Substitutions in a minibinder against a HotDog ACOT-type protein

The target was a HotDog ACOT-type domain-containing protein from a Lentisphaeria bacterium: MEETLAFEGLSRITSHLVMTGDLGVSGNLFGGKVMAWMDEAAAIYAMWATGSEKVVTRRFSEILFDKPVRNGELLEFYCGRPKTGRTSITFDIVASVRGMVKCQAECTFVAVNPDGSKKEVDWAKSPLA

The starting binder had 73 residues: DDDYRYSVKFEVDYREDLLGAITHDDIVDAMAEAVDKALENPSPAESTVTVPLPGGAKLRVTVRSDDAPFTIS

In silico complex, binder last:
């Protein structure tokens, strides 16, 4: 039941098969690769939610890497539970293997106009509405 | 077994009028560099790695590690 609550309100955004090139010196999935995949999934979710073709990472909360991910495992990324701002979205991201949470964070992304400034998001037109 | 215990926190420090200079590739590359650098000298004390981004922005990574081994396999 606890794992169900961890995924409540979340949607799977991406998944990645761990291959030998993704491993760190430990022989487990390198934390830098996890972050690259987390930022990818989170950016995709933020682009979808805001309707912006460009978003920029603002922050990720503390992420504890204490559960190794091994070669050949399928790492799935889930996003949801959004908090909307005028130019930003804050939401949860969970990475898991076979339903077991490996790491998680709260993150914030900023929508950006073509001229490089912050974009005011029209939340009434968002798929979140 | 592989008991690597560390935590990372990321924050982008940027100017509001220059966000367009930062690409997704810039962020991902900076995150990977910062994590790799932070793990070269693991410490239970909090440490900060800063990686420059375009437009005068910076990625700030805060890292803490356990005194247990980071990697085994």
């Amino acid at each position: 039941m606890e794992e169900t609550l961890a995924f409540e309100g979340l949607s799977r955004i991406t998944s990645h098969l761990v291959m030998t090139g993704d491993l760190g010196v430990s022989g487990n999935l390198f934390g830098g690769k996890v972050m690259a995949w987390m930022d990818e999934a989170a950016a995709i979710y933020a682009m979808w939610a805001t309707g912006s073709e460009k978003v920029v990472t603002r922050r990720f909360s503390e992420i504890l890497f204490d559960k190794p991910v091994r070669n050949g495992e399928l790492l799935e990324f889930y996003c949801g539970r959004p908090k909307t701002g005028r130019t930003s979205i804050t939401f949860d991201i969970v990475a898991s293997v076979r339903g077991m949470v490996k790491c998680q964070a709260e993150c914030t992304f900023v929508a950006v106009n073509p001229d490089g400034s912050k974009k005011e998001v029209d939340w009434a037109k968002s798929p979140l509405a | 077994d592989d008991d690597y215990r560390y935590s990372v926190k990321f924050e982008v420090d940027y100017r509001e009028d220059l966000l367009g200079a930062i690409t997704h590739d810039d962020i991902v590359d900076a995150m990977a560099e910062a994590v790799d650098k932070a793990l070269e000298n693991p410490s239970p004390a909090e440490s900060t790695v800063t990686v420059p981004l375009p437009g005068g922005a910076k990625l700030r990574v805060t890292v803490r590690s356990d005194d247990a081994p980071f990697t085994i396999s």

The binder's first strand paired with the target's backbone at R58, F60, I63 and F65. The following loop reached target K54, V56 and G116, and a helix lay across target M35, D39 and T57. All structures and binding effects were computed, not measured. Each variant was built on the template, the best design so far. Residues below are the binder's unless assigned to the target.

In the K9N/I27Y variant, predicted recognition of the target was far poorer than in the starting template. K9 had rested against target S61 and E62, which the shorter asparagine hardly reached. Y27 still met target T57, but I22 lost its contacts, perhaps displaced by the larger ring.

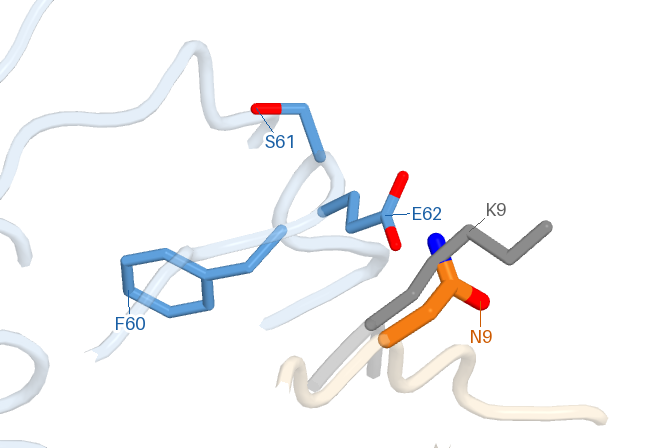
K9N near target F60, S61 and E62, with the old side chain gray, the new one orange and target residues blue. Here and below, any dashes link polar atoms that lie close in one sampled model; the text follows the consensus of the predictions, so the two can differ.

Given F10S, E11D and V35A, the model expected diminished binding. S10 kept the backbone hydrogen bond to target F60 but lost the ring's packing against target M35 and F60, while A35 withdrew from target F30, G31 and G32. A new salt bridge from D11 to target R58 apparently could not compensate.

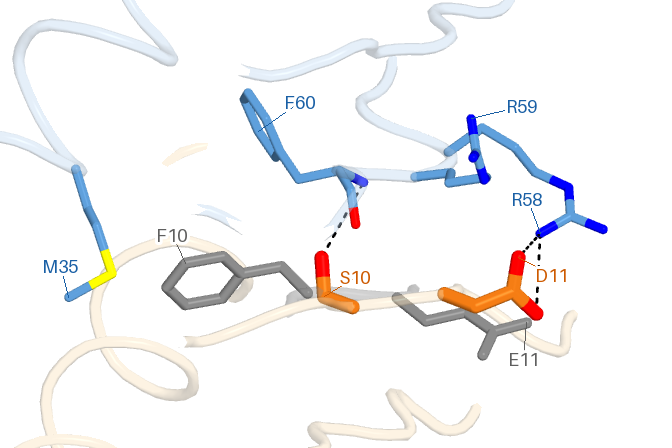
F10S and E11D with target M35, R58, R59 and F60.

With V8A, F70D and S73Q, the binder was predicted to bind more tightly, and it became the template. A8 kept the backbone bond to target I63 while giving up packing against target I63 and F65. Positions 70 and 73 made no lasting contact before or after. Y14 gained contact with target K118, but the contacts did not clearly explain the improvement.

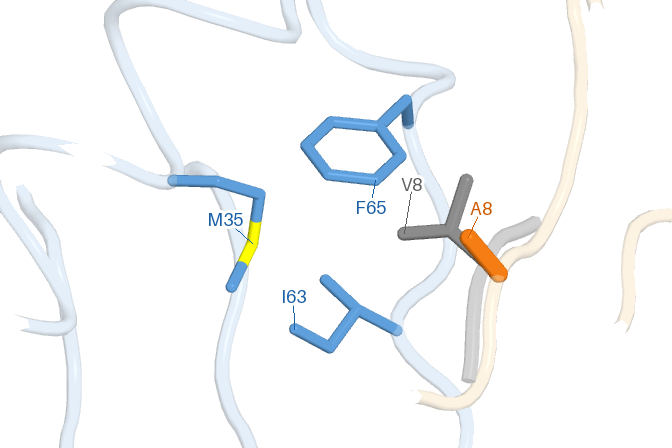
V8A with target M35, I63 and F65.

In the E11K/V12D/M31N variant, modelled recognition was far poorer than in the template. The binder could not be placed reliably, so only the old contacts offered clues. V12 had packed against target T57 and R58, and M31 against target M35, D39 and F60. Polar replacements may have been costly to bury there, and K11 may have been repelled by target R58 and R59.

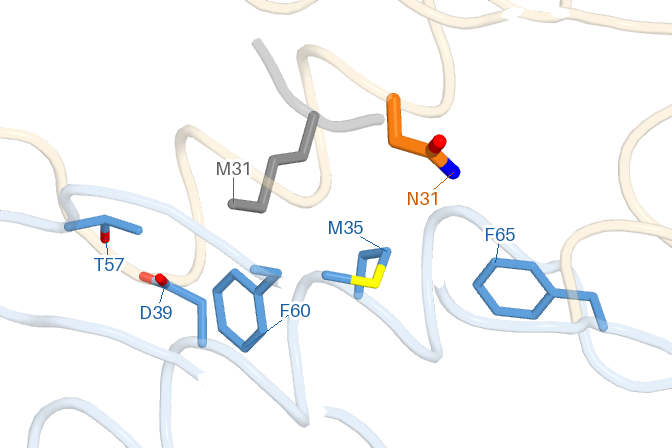
M31N, laid onto the template's pose, with target M35, D39, T57 and F60.

Given K9R and I27N, binding was expected to be greatly diminished. R9 retained contact with target E62 but not S61. N27 replaced packing against target T57 with hydrogen bonds to target D39 and T57. Such bonds may not repay the cost of stripping water from an amide.

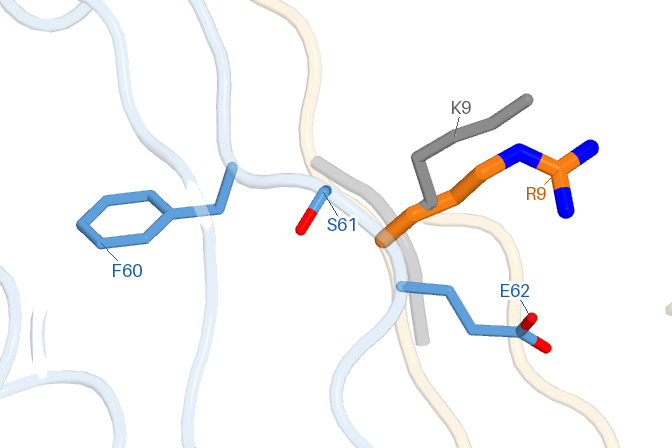
K9R with target F60, S61 and E62.

With Y6V and G20I, the binder was predicted to hold the target more loosely. V6 preserved the backbone bond to target F65 but lost the aromatic packing against it. I20 lay against target K54 and G116, yet both it and L19 lost their backbone bonds to target G116, suggesting that the loop accommodated a bulky side chain poorly.

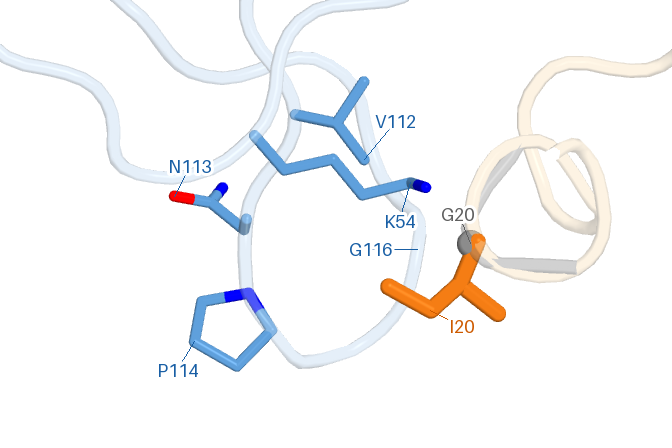
G20I with target K54, V112 and G116.

In the A8V/T62I variant, predicted recognition was about equal to that of the template, which was retained. The restored valine packed against target F65 again, and position 62 stayed off the interface. This cast doubt on alanine at position 8 as the sole source of the earlier gain.

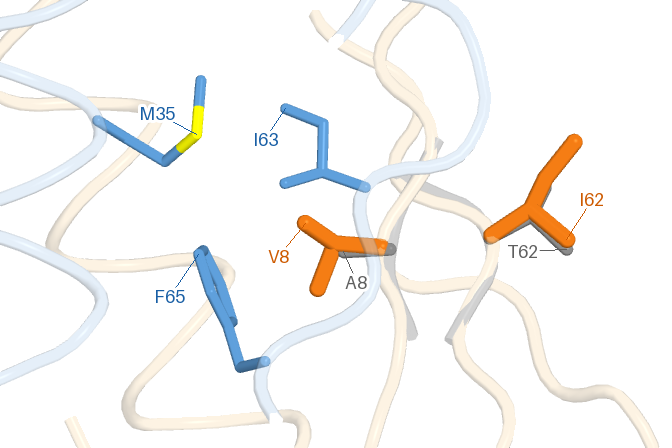
A8V and T62I, with target M35, I63 and F65.

Given R5K, Y6F and E11G, the model expected weaker binding. F6 kept tyrosine's contacts with target F65, but K5 only grazed target D66, where R5 had packed. Position 11 hardly touched the target in either form, although a flexible glycine could have loosened the strand, as neighboring V12 lost its packing against target R58.

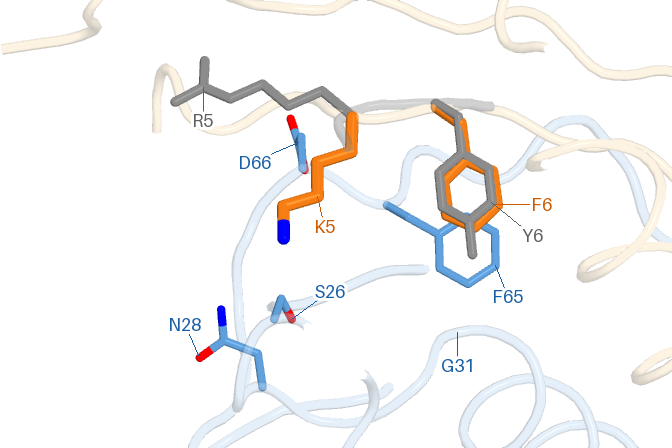
Y6F and R5K with target G31, F65 and D66.

With F10Y, H24F and D36P, predicted binding was much looser. Y10 added a hydrogen bond to target D39, F24 gained packing against target D39 and E40, and P36 still met target F30. However, I27 lost contact with target T57. Crowding by the larger side chains, or proline's disruption of the helix, may have outweighed the additions.

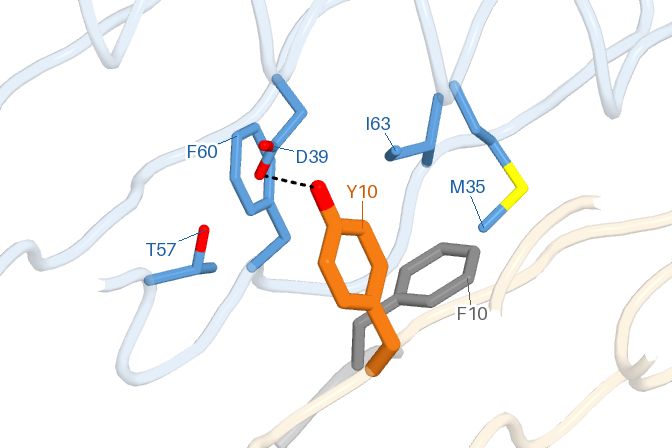
F10Y with target M35, D39, T57 and F60.

In the I22E/H24N variant, computed recognition was far poorer. I22 had packed against target V56 and bonded to target K54 through its backbone. Glutamate did neither and formed no salt bridge with that lysine. N24, like the histidine, made only glancing contact, so position 22 seemed the likelier cause.

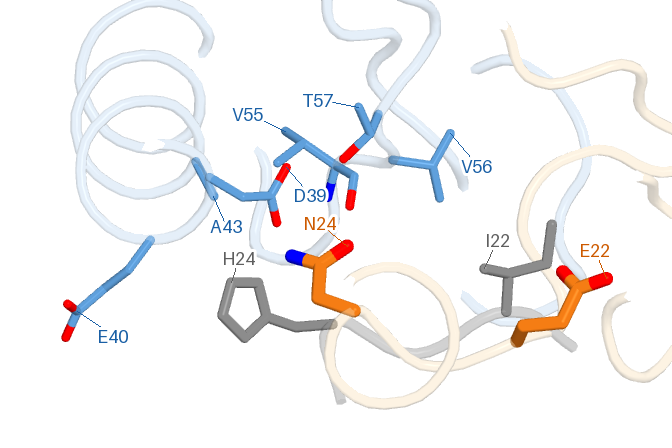
H24N and I22E with target D39, A43, V56 and T57.

Given G20A and H24E, expected binding was essentially unaltered, and the template stayed. E24 formed hydrogen bonds with target T57 but sat near the like charge of target D39, while A20 and L19 lost their backbone bonds to target G116. Gains and losses may have cancelled.

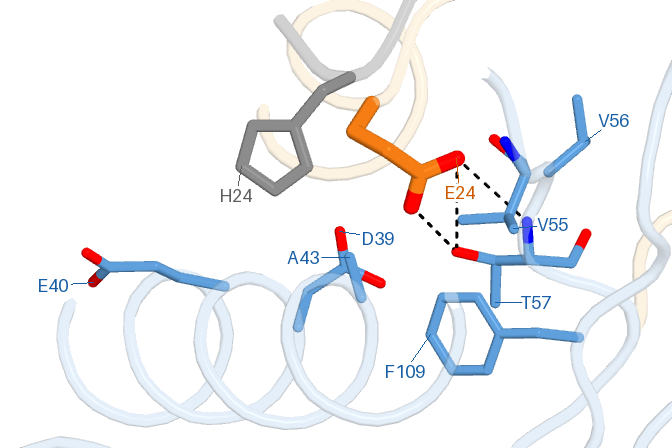
H24E with target D39, A43, V55 and T57.

With F10V and I22V, the binder was predicted to bind more tightly, and both substitutions entered the template. V10 kept its packing and backbone bond with target F60 but released target M35, which A8 now contacted. V22 kept its bond to target K54 and left target V56. Y14 shifted from target R58 and K118 onto that valine and bonded to the backbone of target T57. The smaller side chains may have let their neighbors settle, though neither was tested alone.

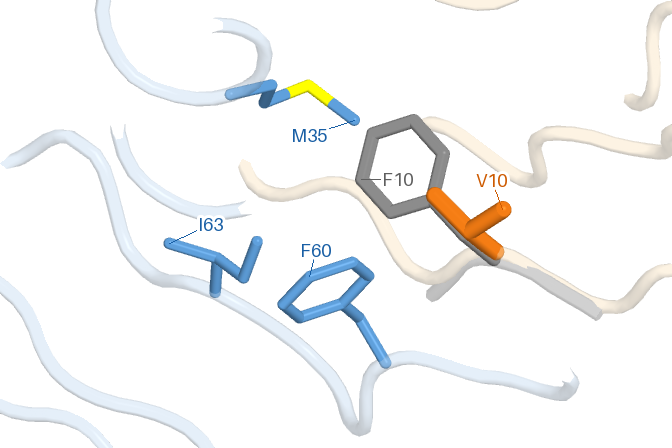
F10V with target M35, F60 and I63.

In the G20A/I72F variant, predicted recognition was poorer than in the new template. A20 made a backbone hydrogen bond to target K54, which glycine had only brushed, and position 72 remained away from the target. These contacts did not explain the decline.

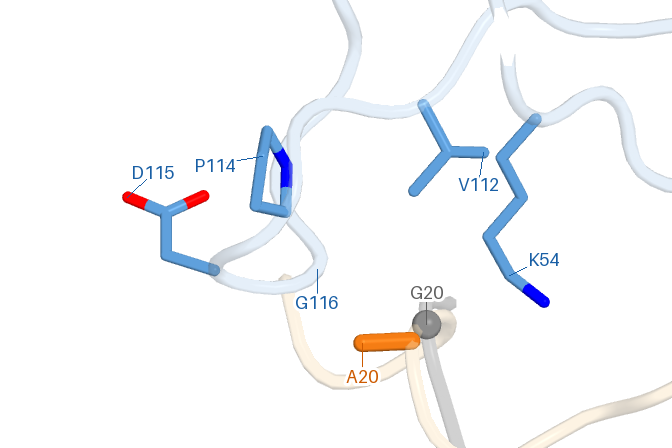
G20A with target K54, V112 and G116.

Given Y14W and V22W, the model expected diminished binding. Both tryptophans reached target V56, but the hydrogen bonds from position 14 to target T57 and from position 22 to target K54 disappeared. L19 also lost contact with target V56 and V110, as though the large rings had taken its space.

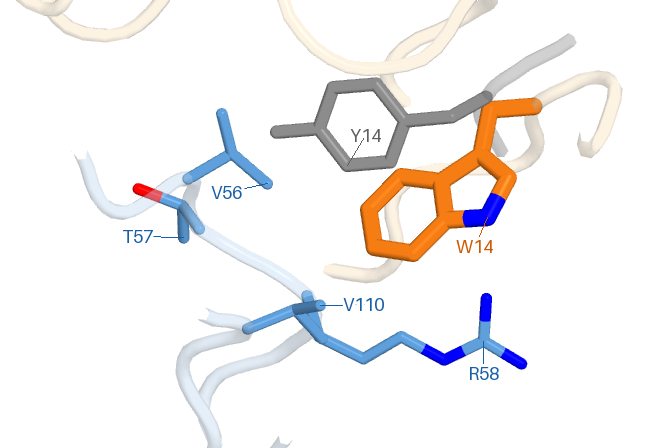
Y14W with target V56, T57, R58 and V110.

With V10F and G20A, modelled binding was looser. Phenylalanine regained target M35 as A8 lost it, and V12 no longer packed against target R58. A20 remained at the margin. The result fitted a preference for valine at position 10, but G20A had also appeared in an earlier decline and could have contributed.

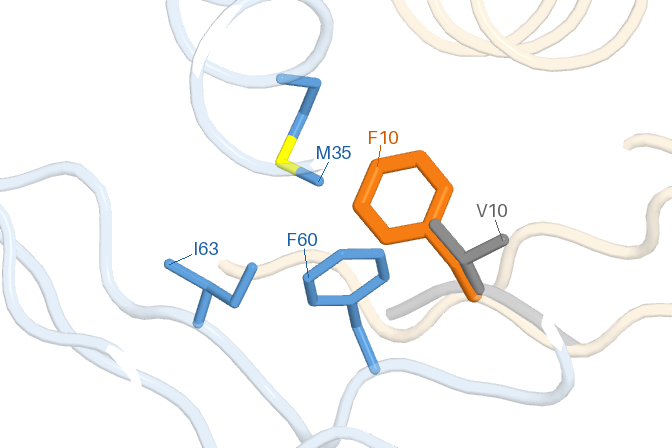
V10F with target M35, F60 and I63.

In the V10M/V22D/I27S variant, predicted recognition was far poorer. M10 extended its packing from target F60 to target M35 and T57, but D22 lost the bond to target K54, and S27 scarcely reached target T57. This echoed the earlier losses with polar residues at positions 22 and 27.

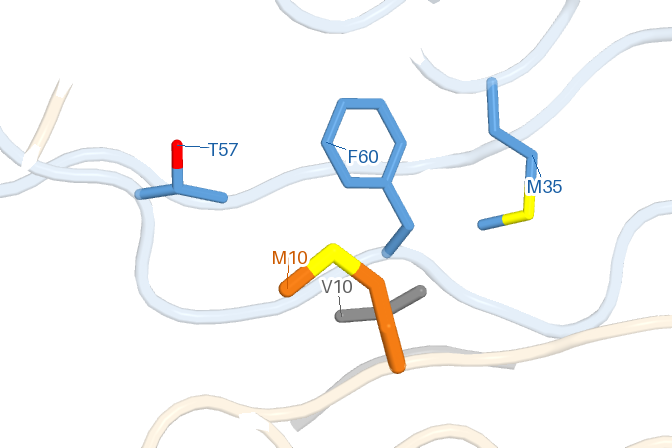
V10M with target M35, T57 and F60.

The best design carried V8A, F10V, I22V, F70D and S73Q, and was predicted to bind better than the start, with a confidently modelled interface: DDDYRYSAKVEVDYREDLLGAVTHDDIVDAMAEAVDKALENPSPAESTVTVPLPGGAKLRVTVRSDDAPDTIQ

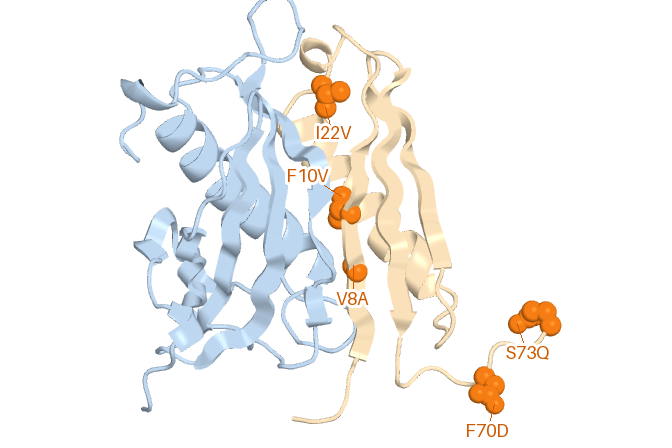
The final complex, with the target pale blue, the binder pale orange and side chains that differ from the start as orange spheres.

For this target, the predictions favored a strand whose positions 6, 8, 10 and 12 paired with the backbone of target F65, I63, F60 and R58. The preferred side chains were tyrosine at 6, alanine or valine at 8, and valine at 10 and 12. In the loop, they favored Y14 and L19 around target V56, glycine at 20 and a compact nonpolar residue at 22. On the helix, they favored nonpolar I27, M31 and V35 against target T57, M35 and F30.

Because substitutions always came in groups, each preference remained an inference. The predictions argued against acidic residues at 12 or 22, replacing I27 with a polar or aromatic residue, bulky additions to the loop, and glycine in the strand or proline in the helix. Extra hydrogen bonds or larger side chains were generally not rewarded when existing packing or backbone bonds were lost with them.